# Stepwise mutation of a minibinder against a Sulfobacillus DUF488 domain-containing protein

The target was a DUF488 domain-containing protein from Sulfobacillus.

Target sequence: MRAILIARIKEGTPSDFYRILVDRLWPRGIRKDQTFWQEWLPEVAPSTQLRRYFHGHWDDLDTFRIRYLHELRNNTSSQLQRLFTLVQTRPVALLTFSRDIERSQVPILREFLKREAHDE

Starting binder sequence: MTMKEEIEILKPRMIEKLKRLKKEYAEAGYESEELKEKIRILADDIQFVIEFLKEIDYELGEELAALNQ

Structure prediction before any mutation:
């Protein structure tokens, strides 16, 4: 399993890292010809339902973490499968436009990928 | 750290938070709709955690049984 970095969309990453946007929504004000990522995998992000549920109590990160882990564990999308393939074959940078990365979904996703990667 | 170990660390924190919210609700004379709703939501989240741990334990039991075949 290769290195997995987390960064904001405009932060520099080493040139050999494949840059993947893991937010559900396209960031406002970013044109498709001015992107800082090479691939967008919205289906690995928290569901719309989870995001709406969390809006009423977002200061409870423990609850968000547990519900998102449950979504990831049950996620059968081709995008999650694609993400597992990418992290197994090359260095990856997981990108978000969230201002506070450490309170976003991205650290949770990174740790999930590290634990569940299917290395031989 | 396994996913189960991570959830096991978080569960008692959630339970202690629920106890604190219930105490605050009682001190407010059981009249705060905001606290009542926070209590309801957190209780639901704790039940979710309990069921998630049961799912994990069931699957671990299935894996162990398969190894002993």
């Amino acid at each position: 399993m290769r290195a997995i970095l987390i960064a904001r969309i405009k932060e520099g990453t080493p040139s050999d890292f494949y840059r993947i946007l893991v937010d559900r929504l396209w960031p406002r004000g970013i044109r498709k010809d001015q992107t800082f990522w090479q691939e967008w995998l919205p289906e690995v992000a928290p569901s719309t339902q989870l995001r709406r549920y969390f809006h009423g109590h977002w200061d409870d990160l423990d609850t968000f973490r547990i519900r998102y882990l449950h979504e990831l564990r049950n996620n059968t999308s081709s995008q999650l499968q694609r993400l597992f393939t990418l992290v197994q074959t090359r260095p990856v940078a997981l990108l978000t436009f969230s201002r506070d990365i450490e309170r976003s979904q991205v650290p949770i996703l990174r740790e999930f990928l590290k634990r569940e990667a299917h290395d031989e | 750290m396994t996913m189960k170990e991570e959830i096991e660390i978080l569960k008692p924190r959630m339970i202690e938070k629920l106890k604190r919210l219930k105490k605050e609700y009682a001190e407010a004379g059981y009249e705060s709709e905001e606290l009542k709703e926070k209590i309801r939501i957190l209780a639901d989240d704790i039940q979710f955690v309990i069921e998630f741990l049961k799912e994990i334990d069931y699957e671990l039991g299935e894996e162990l049984a398969a190894l002993n075949q």

All structures and binding effects described here were inferred by computation, not observed in experiments.

## 1. I7->V and I56->L

With I7->V and I56->L, predicted binding stayed about level. The shorter V7 gave up the packing of I7 against target I66, while L56 settled against target R73, which I56 had only grazed. The two changes may have offset each other, or both may have been minor. The starting design was retained.

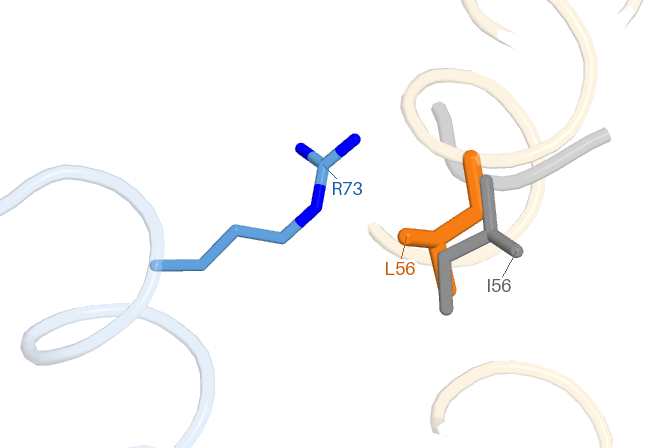
Binder mutation I56->L beside target R73, with the old side chain in gray, the new one in orange and target residues in blue. Each close-up shows one of several predicted models, with close polar atoms joined by dashes; some don't hold up in repeat predictions, and the text doesn't count them.

## 2. E31->K and D45->N

The E31->K and D45->N changes were roughly neutral for predicted binding. Binder position 31, in a loop, made no lasting contact in either form. D45, in helix 2, had hydrogen-bonded to target Y53 and T63 and formed a salt bridge with R67, but lay near the like-charged D60. N45 removed that repulsion, hydrogen-bonded to Y53 and R67, and still rested on T63. The relief was perhaps balanced by losing the R67 salt bridge and another between binder K17 and target D60. Neither mutation was kept.

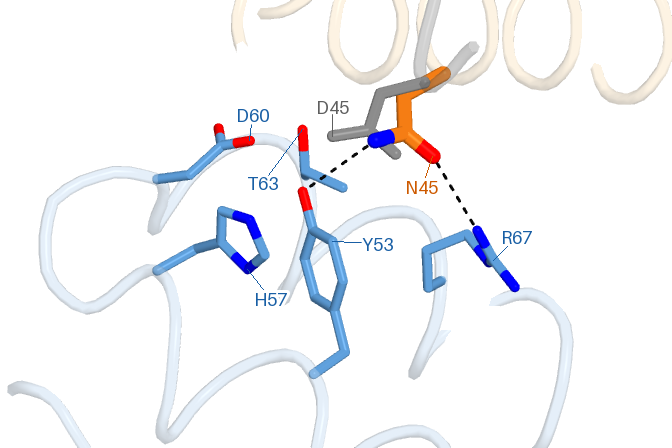
Binder mutation D45->N with target Y53, H57, D60, T63 and R67.

## 3. T2->S and I41->V

Introducing T2->S and I41->V left modelled binding essentially intact. Binder S2 only brushed target R115, as T2 had. V41 preserved the contact of I41 with target H57 and added one with Y53, without evident benefit. The starting design remained the best so far.

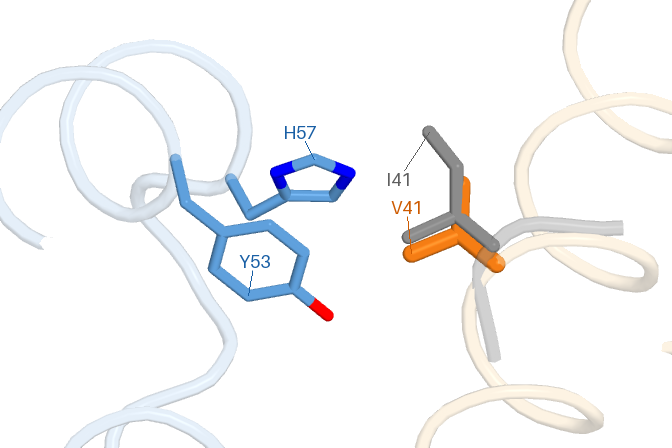
Binder mutation I41->V with target Y53 and H57.

## 4. L10->I and F48->M

L10->I and F48->M left the predicted hold on the target far looser, with no reliable bound structure. Binder L10, in helix 1, had packed against target D62, R65 and I66, and F48, in helix 2, against I66, R67 and H70. Both replacements were hydrophobic, so shape probably mattered: isoleucine branches closer to the backbone, and methionine lacks a flat ring. The pair was discarded.

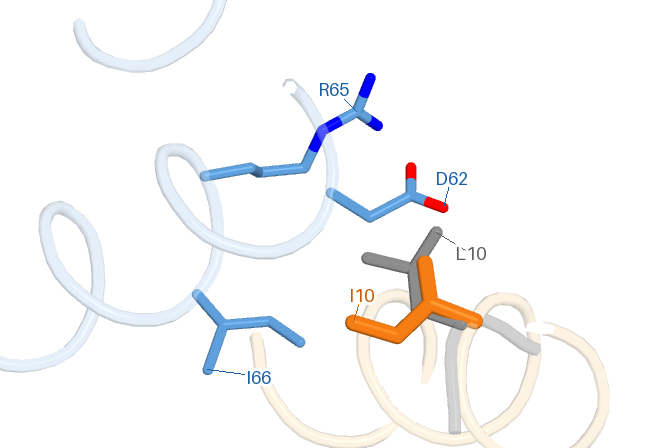
Binder mutation L10->I, overlaid on the earlier design's pose, with target D62, R65 and I66.

## 5. L42->F and D44->S

Under L42->F and D44->S, computed binding barely moved. Binder L42 had just reached target D60 and T63, whereas the larger F42 lay against W58 and D60. S44, like D44, only skimmed target R67. The extra aromatic contact brought no clear advantage, and the starting design was again retained.

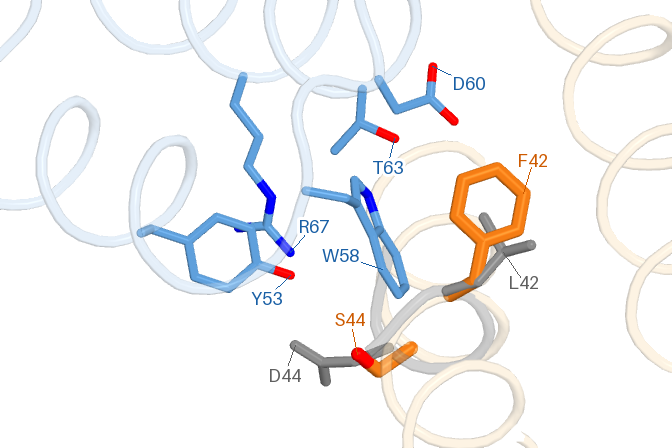
Binder mutations L42->F and D44->S with target Y53, W58, D60, T63 and R67.

## 6. F52->L and I56->G

The F52->L and I56->G changes hurt predicted binding. The ring of binder F52 had covered target I66, L69, H70 and R73, but L52 reached only H70, and G56 lost the faint contact with R73. Binder M3 moved from target F112 to H70, and E6 gained packing on I66 and L69. However, binder V49 left target I66, and E55 lost its hydrogen bond to H70. Reduced coverage of this target helix was a likely cause, and the mutations were dropped.

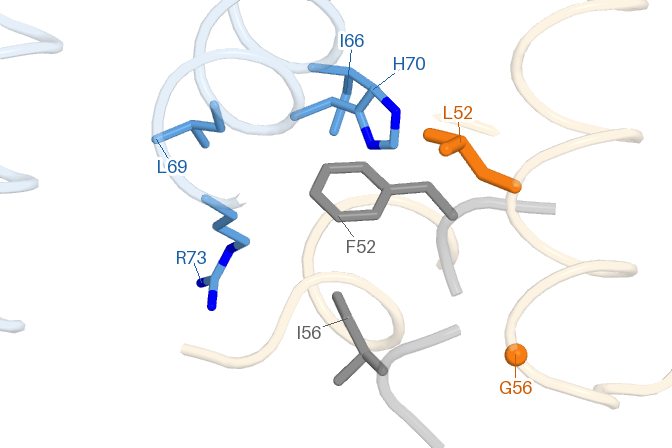
Binder mutations F52->L and I56->G with target I66, L69, H70 and R73.

## 7. D44->E and F48->Q

Introducing D44->E and F48->Q sharply lowered predicted binding, and the binder could not be placed with confidence. Binder D44 had been marginal to the interface, whereas glutamine at 48 put a flexible, polar group where a ring had lain against target I66, R67 and H70. As in step 4, losing F48 was a plausible cause, though it was not tested alone. Neither mutation was kept.

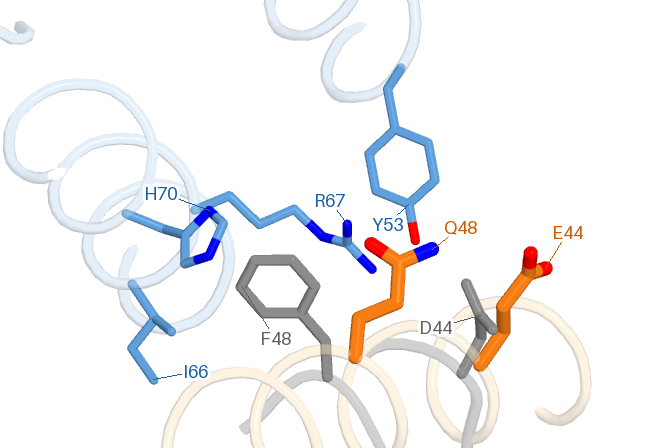
Binder mutations F48->Q and D44->E, overlaid on the earlier design's pose, with target Y53, I66, R67 and H70.

## 8. D45->N and V49->G

D45->N and V49->G tightened the modelled hold on the target. Binder N45 again hydrogen-bonded to target Y53 and R67 and rested on T63, with no charge to repel D60. G49 retained little of the contact between V49 and target I66, but helix 1 gained packing: binder M14 against target D62 and I66, and E6 against L69.

Glycine usually destabilizes a helix, yet here the lost bulk may have let helix 1 sit closer. The step 2 pair containing D45->N had been neutral, which suggested a role for G49 or for the combination without isolating it. This variant became the best design so far.

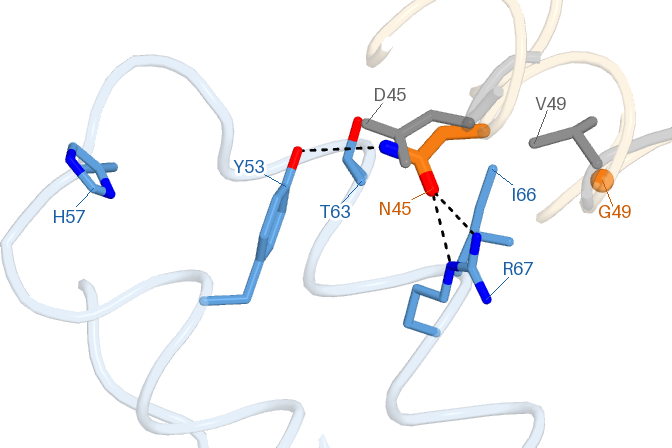
Binder mutations D45->N and V49->G with target Y53, H57, T63, I66 and R67.

## 9. E6->R and E31->K

With E6->R and E31->K, predicted binding fell steeply, and no dependable complex emerged. Binder E6 had packed against target R65 and L69 and formed salt bridges with R65 and R115. Reversing its charge would have removed those bridges, which may have mattered in this particular design. E31 had no lasting target contact, but its contribution could not be separated. The step 8 design was retained.

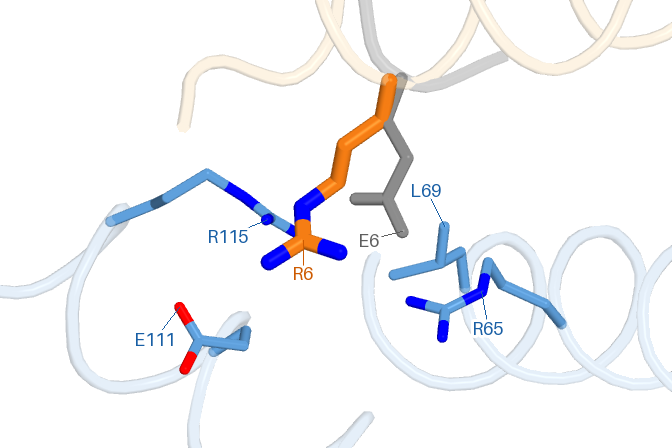
Binder mutation E6->R, overlaid on the earlier design's pose, with target R65, L69, E111 and R115.

## 10. K11->L and R40->K

The K11->L and R40->K changes helped predicted binding. Binder K11 had made no stable contact, whereas L11 joined the hydrophobic side chains around target I66. Position 40 stayed off the target in both forms, so the new nonpolar packing was the likelier source of the gain. The improvement came even though binder E6 lost its packing on target R65 and its salt bridges with R65 and R115. Both mutations were carried forward.

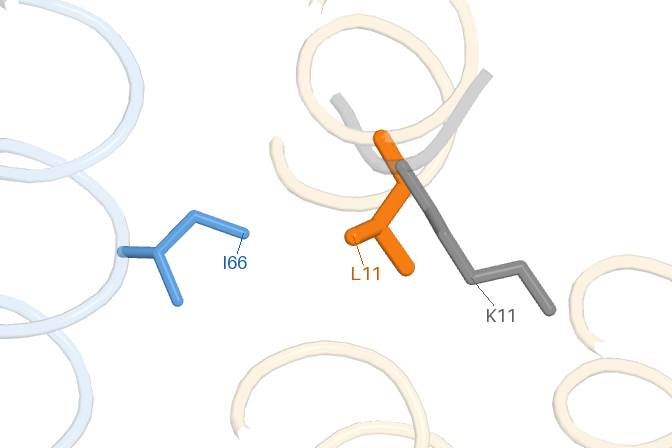
Binder mutation K11->L with target I66.

## 11. F52->Y and I56->M

Introducing F52->Y and I56->M greatly reduced computed binding, leaving the binder's placement uncertain. Binder F52 had lain against target L69, H70 and R73, while I56 only grazed R73. Tyrosine kept the ring but added a hydroxyl, which may have lacked room or a hydrogen-bonding partner. Together with step 6, this suggested a site closely fitted to phenylalanine, although position 56 had changed both times. The pair was discarded.

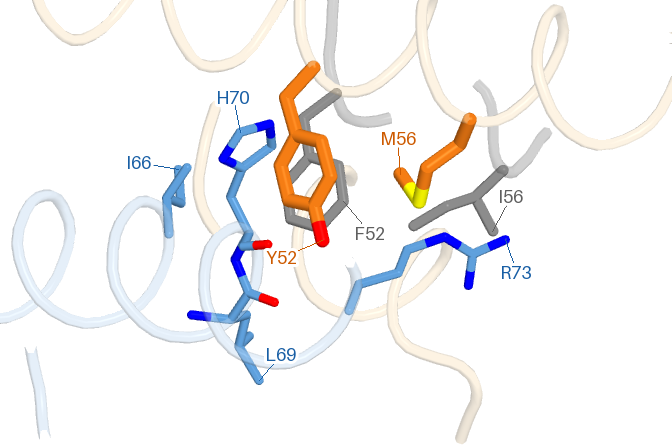
Binder mutations F52->Y and I56->M with target I66, L69, H70 and R73.

## 12. N45->H and I56->G

N45->H and I56->G left the predicted grip much weaker than in the best design so far, with no credible binding arrangement. Binder N45 had fitted among target Y53, T63 and R67, where aspartate had also been accommodated. The bulkier histidine ring may have been unable to make the same hydrogen bonds. G56 could also have weakened the binder's helix 2. The step 10 design was retained.

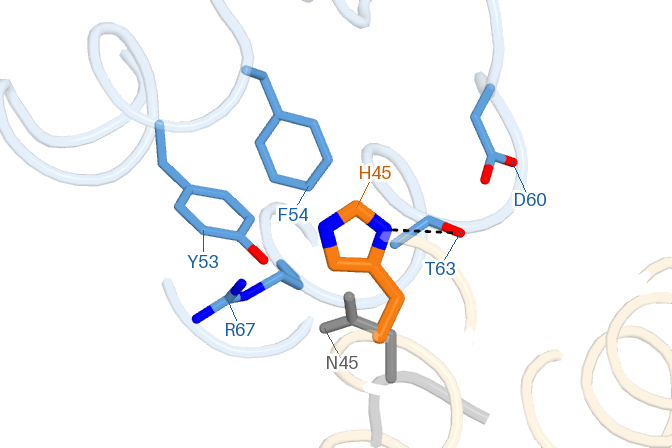
Binder mutation N45->H with target Y53, F54, D60, T63 and R67.

## 13. F48->R and E55->W

Under F48->R and E55->W, predicted binding dropped heavily, and the complex was poorly defined. Arginine at binder position 48 would have brought a positive charge next to target R67 and removed the ring from I66 and H70. E55 had only brushed target R73, though a bulky tryptophan there may have added to the disruption. Neither mutation was kept.

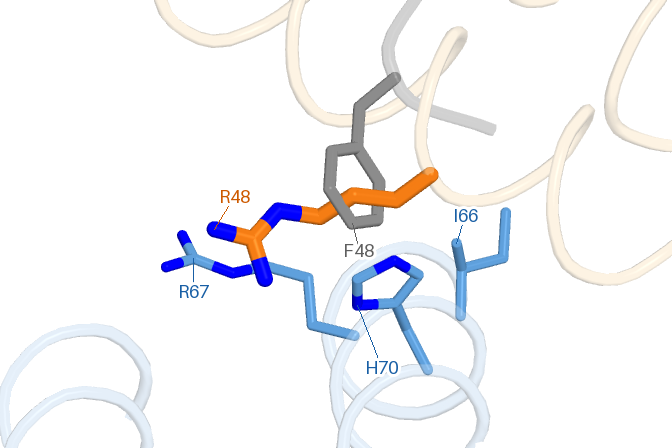
Binder mutation F48->R with target I66, R67 and H70.

## 14. F48->L and F52->V

The F48->L and F52->V changes severely hurt modelled binding and gave no trustworthy bound structure. The binder's two phenylalanines, a helical turn apart, had together covered target I66, R67, L69, H70 and R73. Smaller aliphatic side chains kept the nonpolar character but probably could not span that surface. Both phenylalanines were retained.

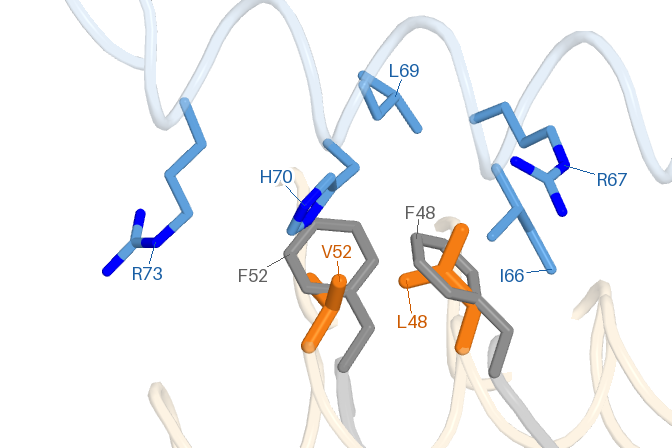
Binder mutations F48->L and F52->V with target I66, R67, L69, H70 and R73.

## 15. L10->F and M14->V

Introducing L10->F and M14->V lowered predicted binding markedly, and no convincing complex was found. Binder L10 had packed against target D62, R65 and I66, and M14 against D62, T63 and I66. Phenylalanine may have been too bulky for the first site and valine too short for the second. As in step 4, a close fit to leucine at position 10 was plausible but unproven. The pair was dropped.

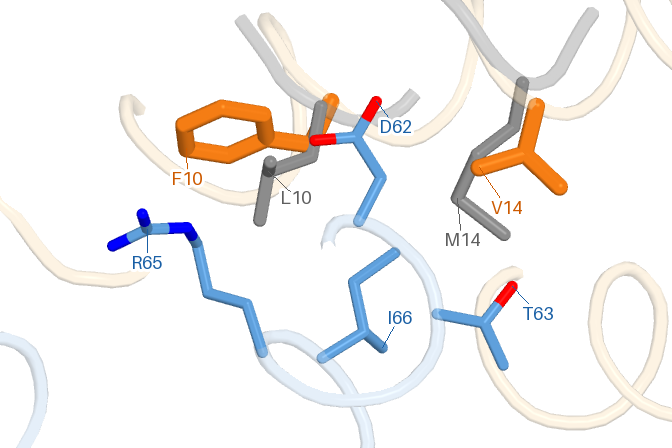
Binder mutations L10->F and M14->V with target D62, T63, R65 and I66.

## 16. E6->R and E8->K

E6->R and E8->K made the predicted hold on the target tighter. Binder E6 had by then been packing only against target L69. The longer R6 kept that contact, reached I108 and formed a salt bridge with E111. Position 8 stayed clear of the target, and binder I41 lost a contact with target Y53.

The same E6->R mutation had been part of a large predicted loss in step 9, when E6 still bridged to target R65 and R115. Those bridges had disappeared in step 10, so the reversal probably now cost less, although the accompanying mutation also differed. This variant became the best design so far.

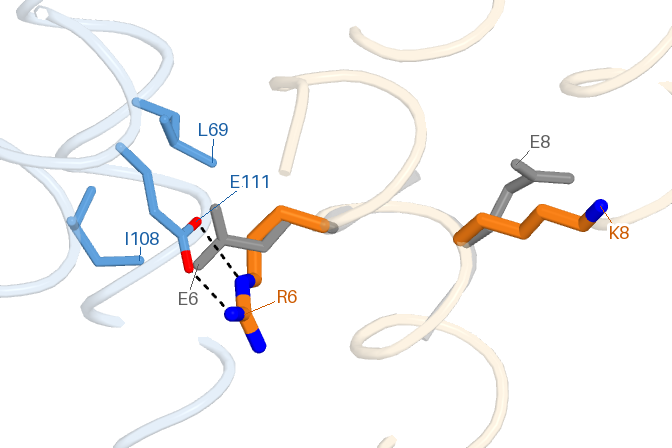
Binder mutations E6->R and E8->K with target L69, I108 and E111.

## 17. I7->M and R13->H

With I7->M and R13->H, computed binding declined drastically, and the binder's position was unresolved. Binder R13 had formed a salt bridge with target D62, despite lying near the like-charged R65. Histidine, shorter and mostly uncharged, would probably have lost that bridge. I7 had made only slight contact with target L69, but a longer methionine might have crowded the interface. Neither mutation was kept.

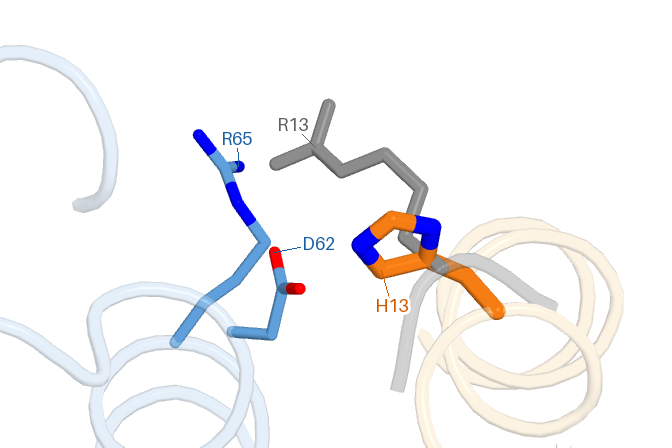
Binder mutation R13->H with target D62 and R65.

## 18. Final design and target preferences

The best design overall came from step 16 and carried E6->R, E8->K, K11->L, R40->K, D45->N and V49->G. Its predicted binding was far better than that of the starting design, and its interface was modelled with confidence.

Final binder sequence: MTMKERIKILLPRMIEKLKRLKKEYAEAGYESEELKEKIKILADNIQFGIEFLKEIDYELGEELAALNQ

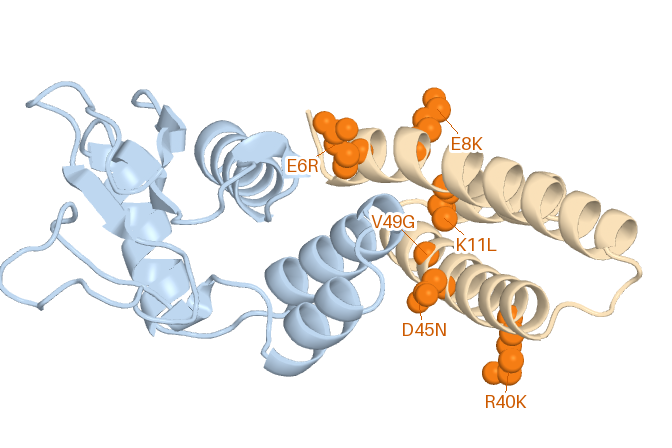
The whole final complex, with the target in pale blue, the binder in pale orange and side chains that differ from the start as orange spheres.

The predictions favored closely fitted nonpolar side chains along the target helix running from D62 to R73. Binder L10, L11 and M14 gathered around target I66, while F48 and F52 covered the stretch from I66 to R73, with M3 also lying against L69 and R73. Glycine at binder position 49 accompanied added packing by helix 1.

Around this core, the models favored a compact hydrogen-bonding residue at binder position 45, beside target T63 and R67, and a long cation at 13, facing target D62. Arginine at binder position 6 reached target E111, but was favorable only in a design where E6 had already lost its salt bridges. Binder E55 paired with target R73, and K17 hydrogen-bonded to the backbone of target D59. Modest changes at binder positions 2, 41, 42 and 44 appeared tolerable.

The predictions argued against replacing binder L10, F48 or F52, even with similar residues, and against shortening M14 or placing histidine at 13 or 45. Because every step changed two residues, these preferences remained inferences from paired mutations.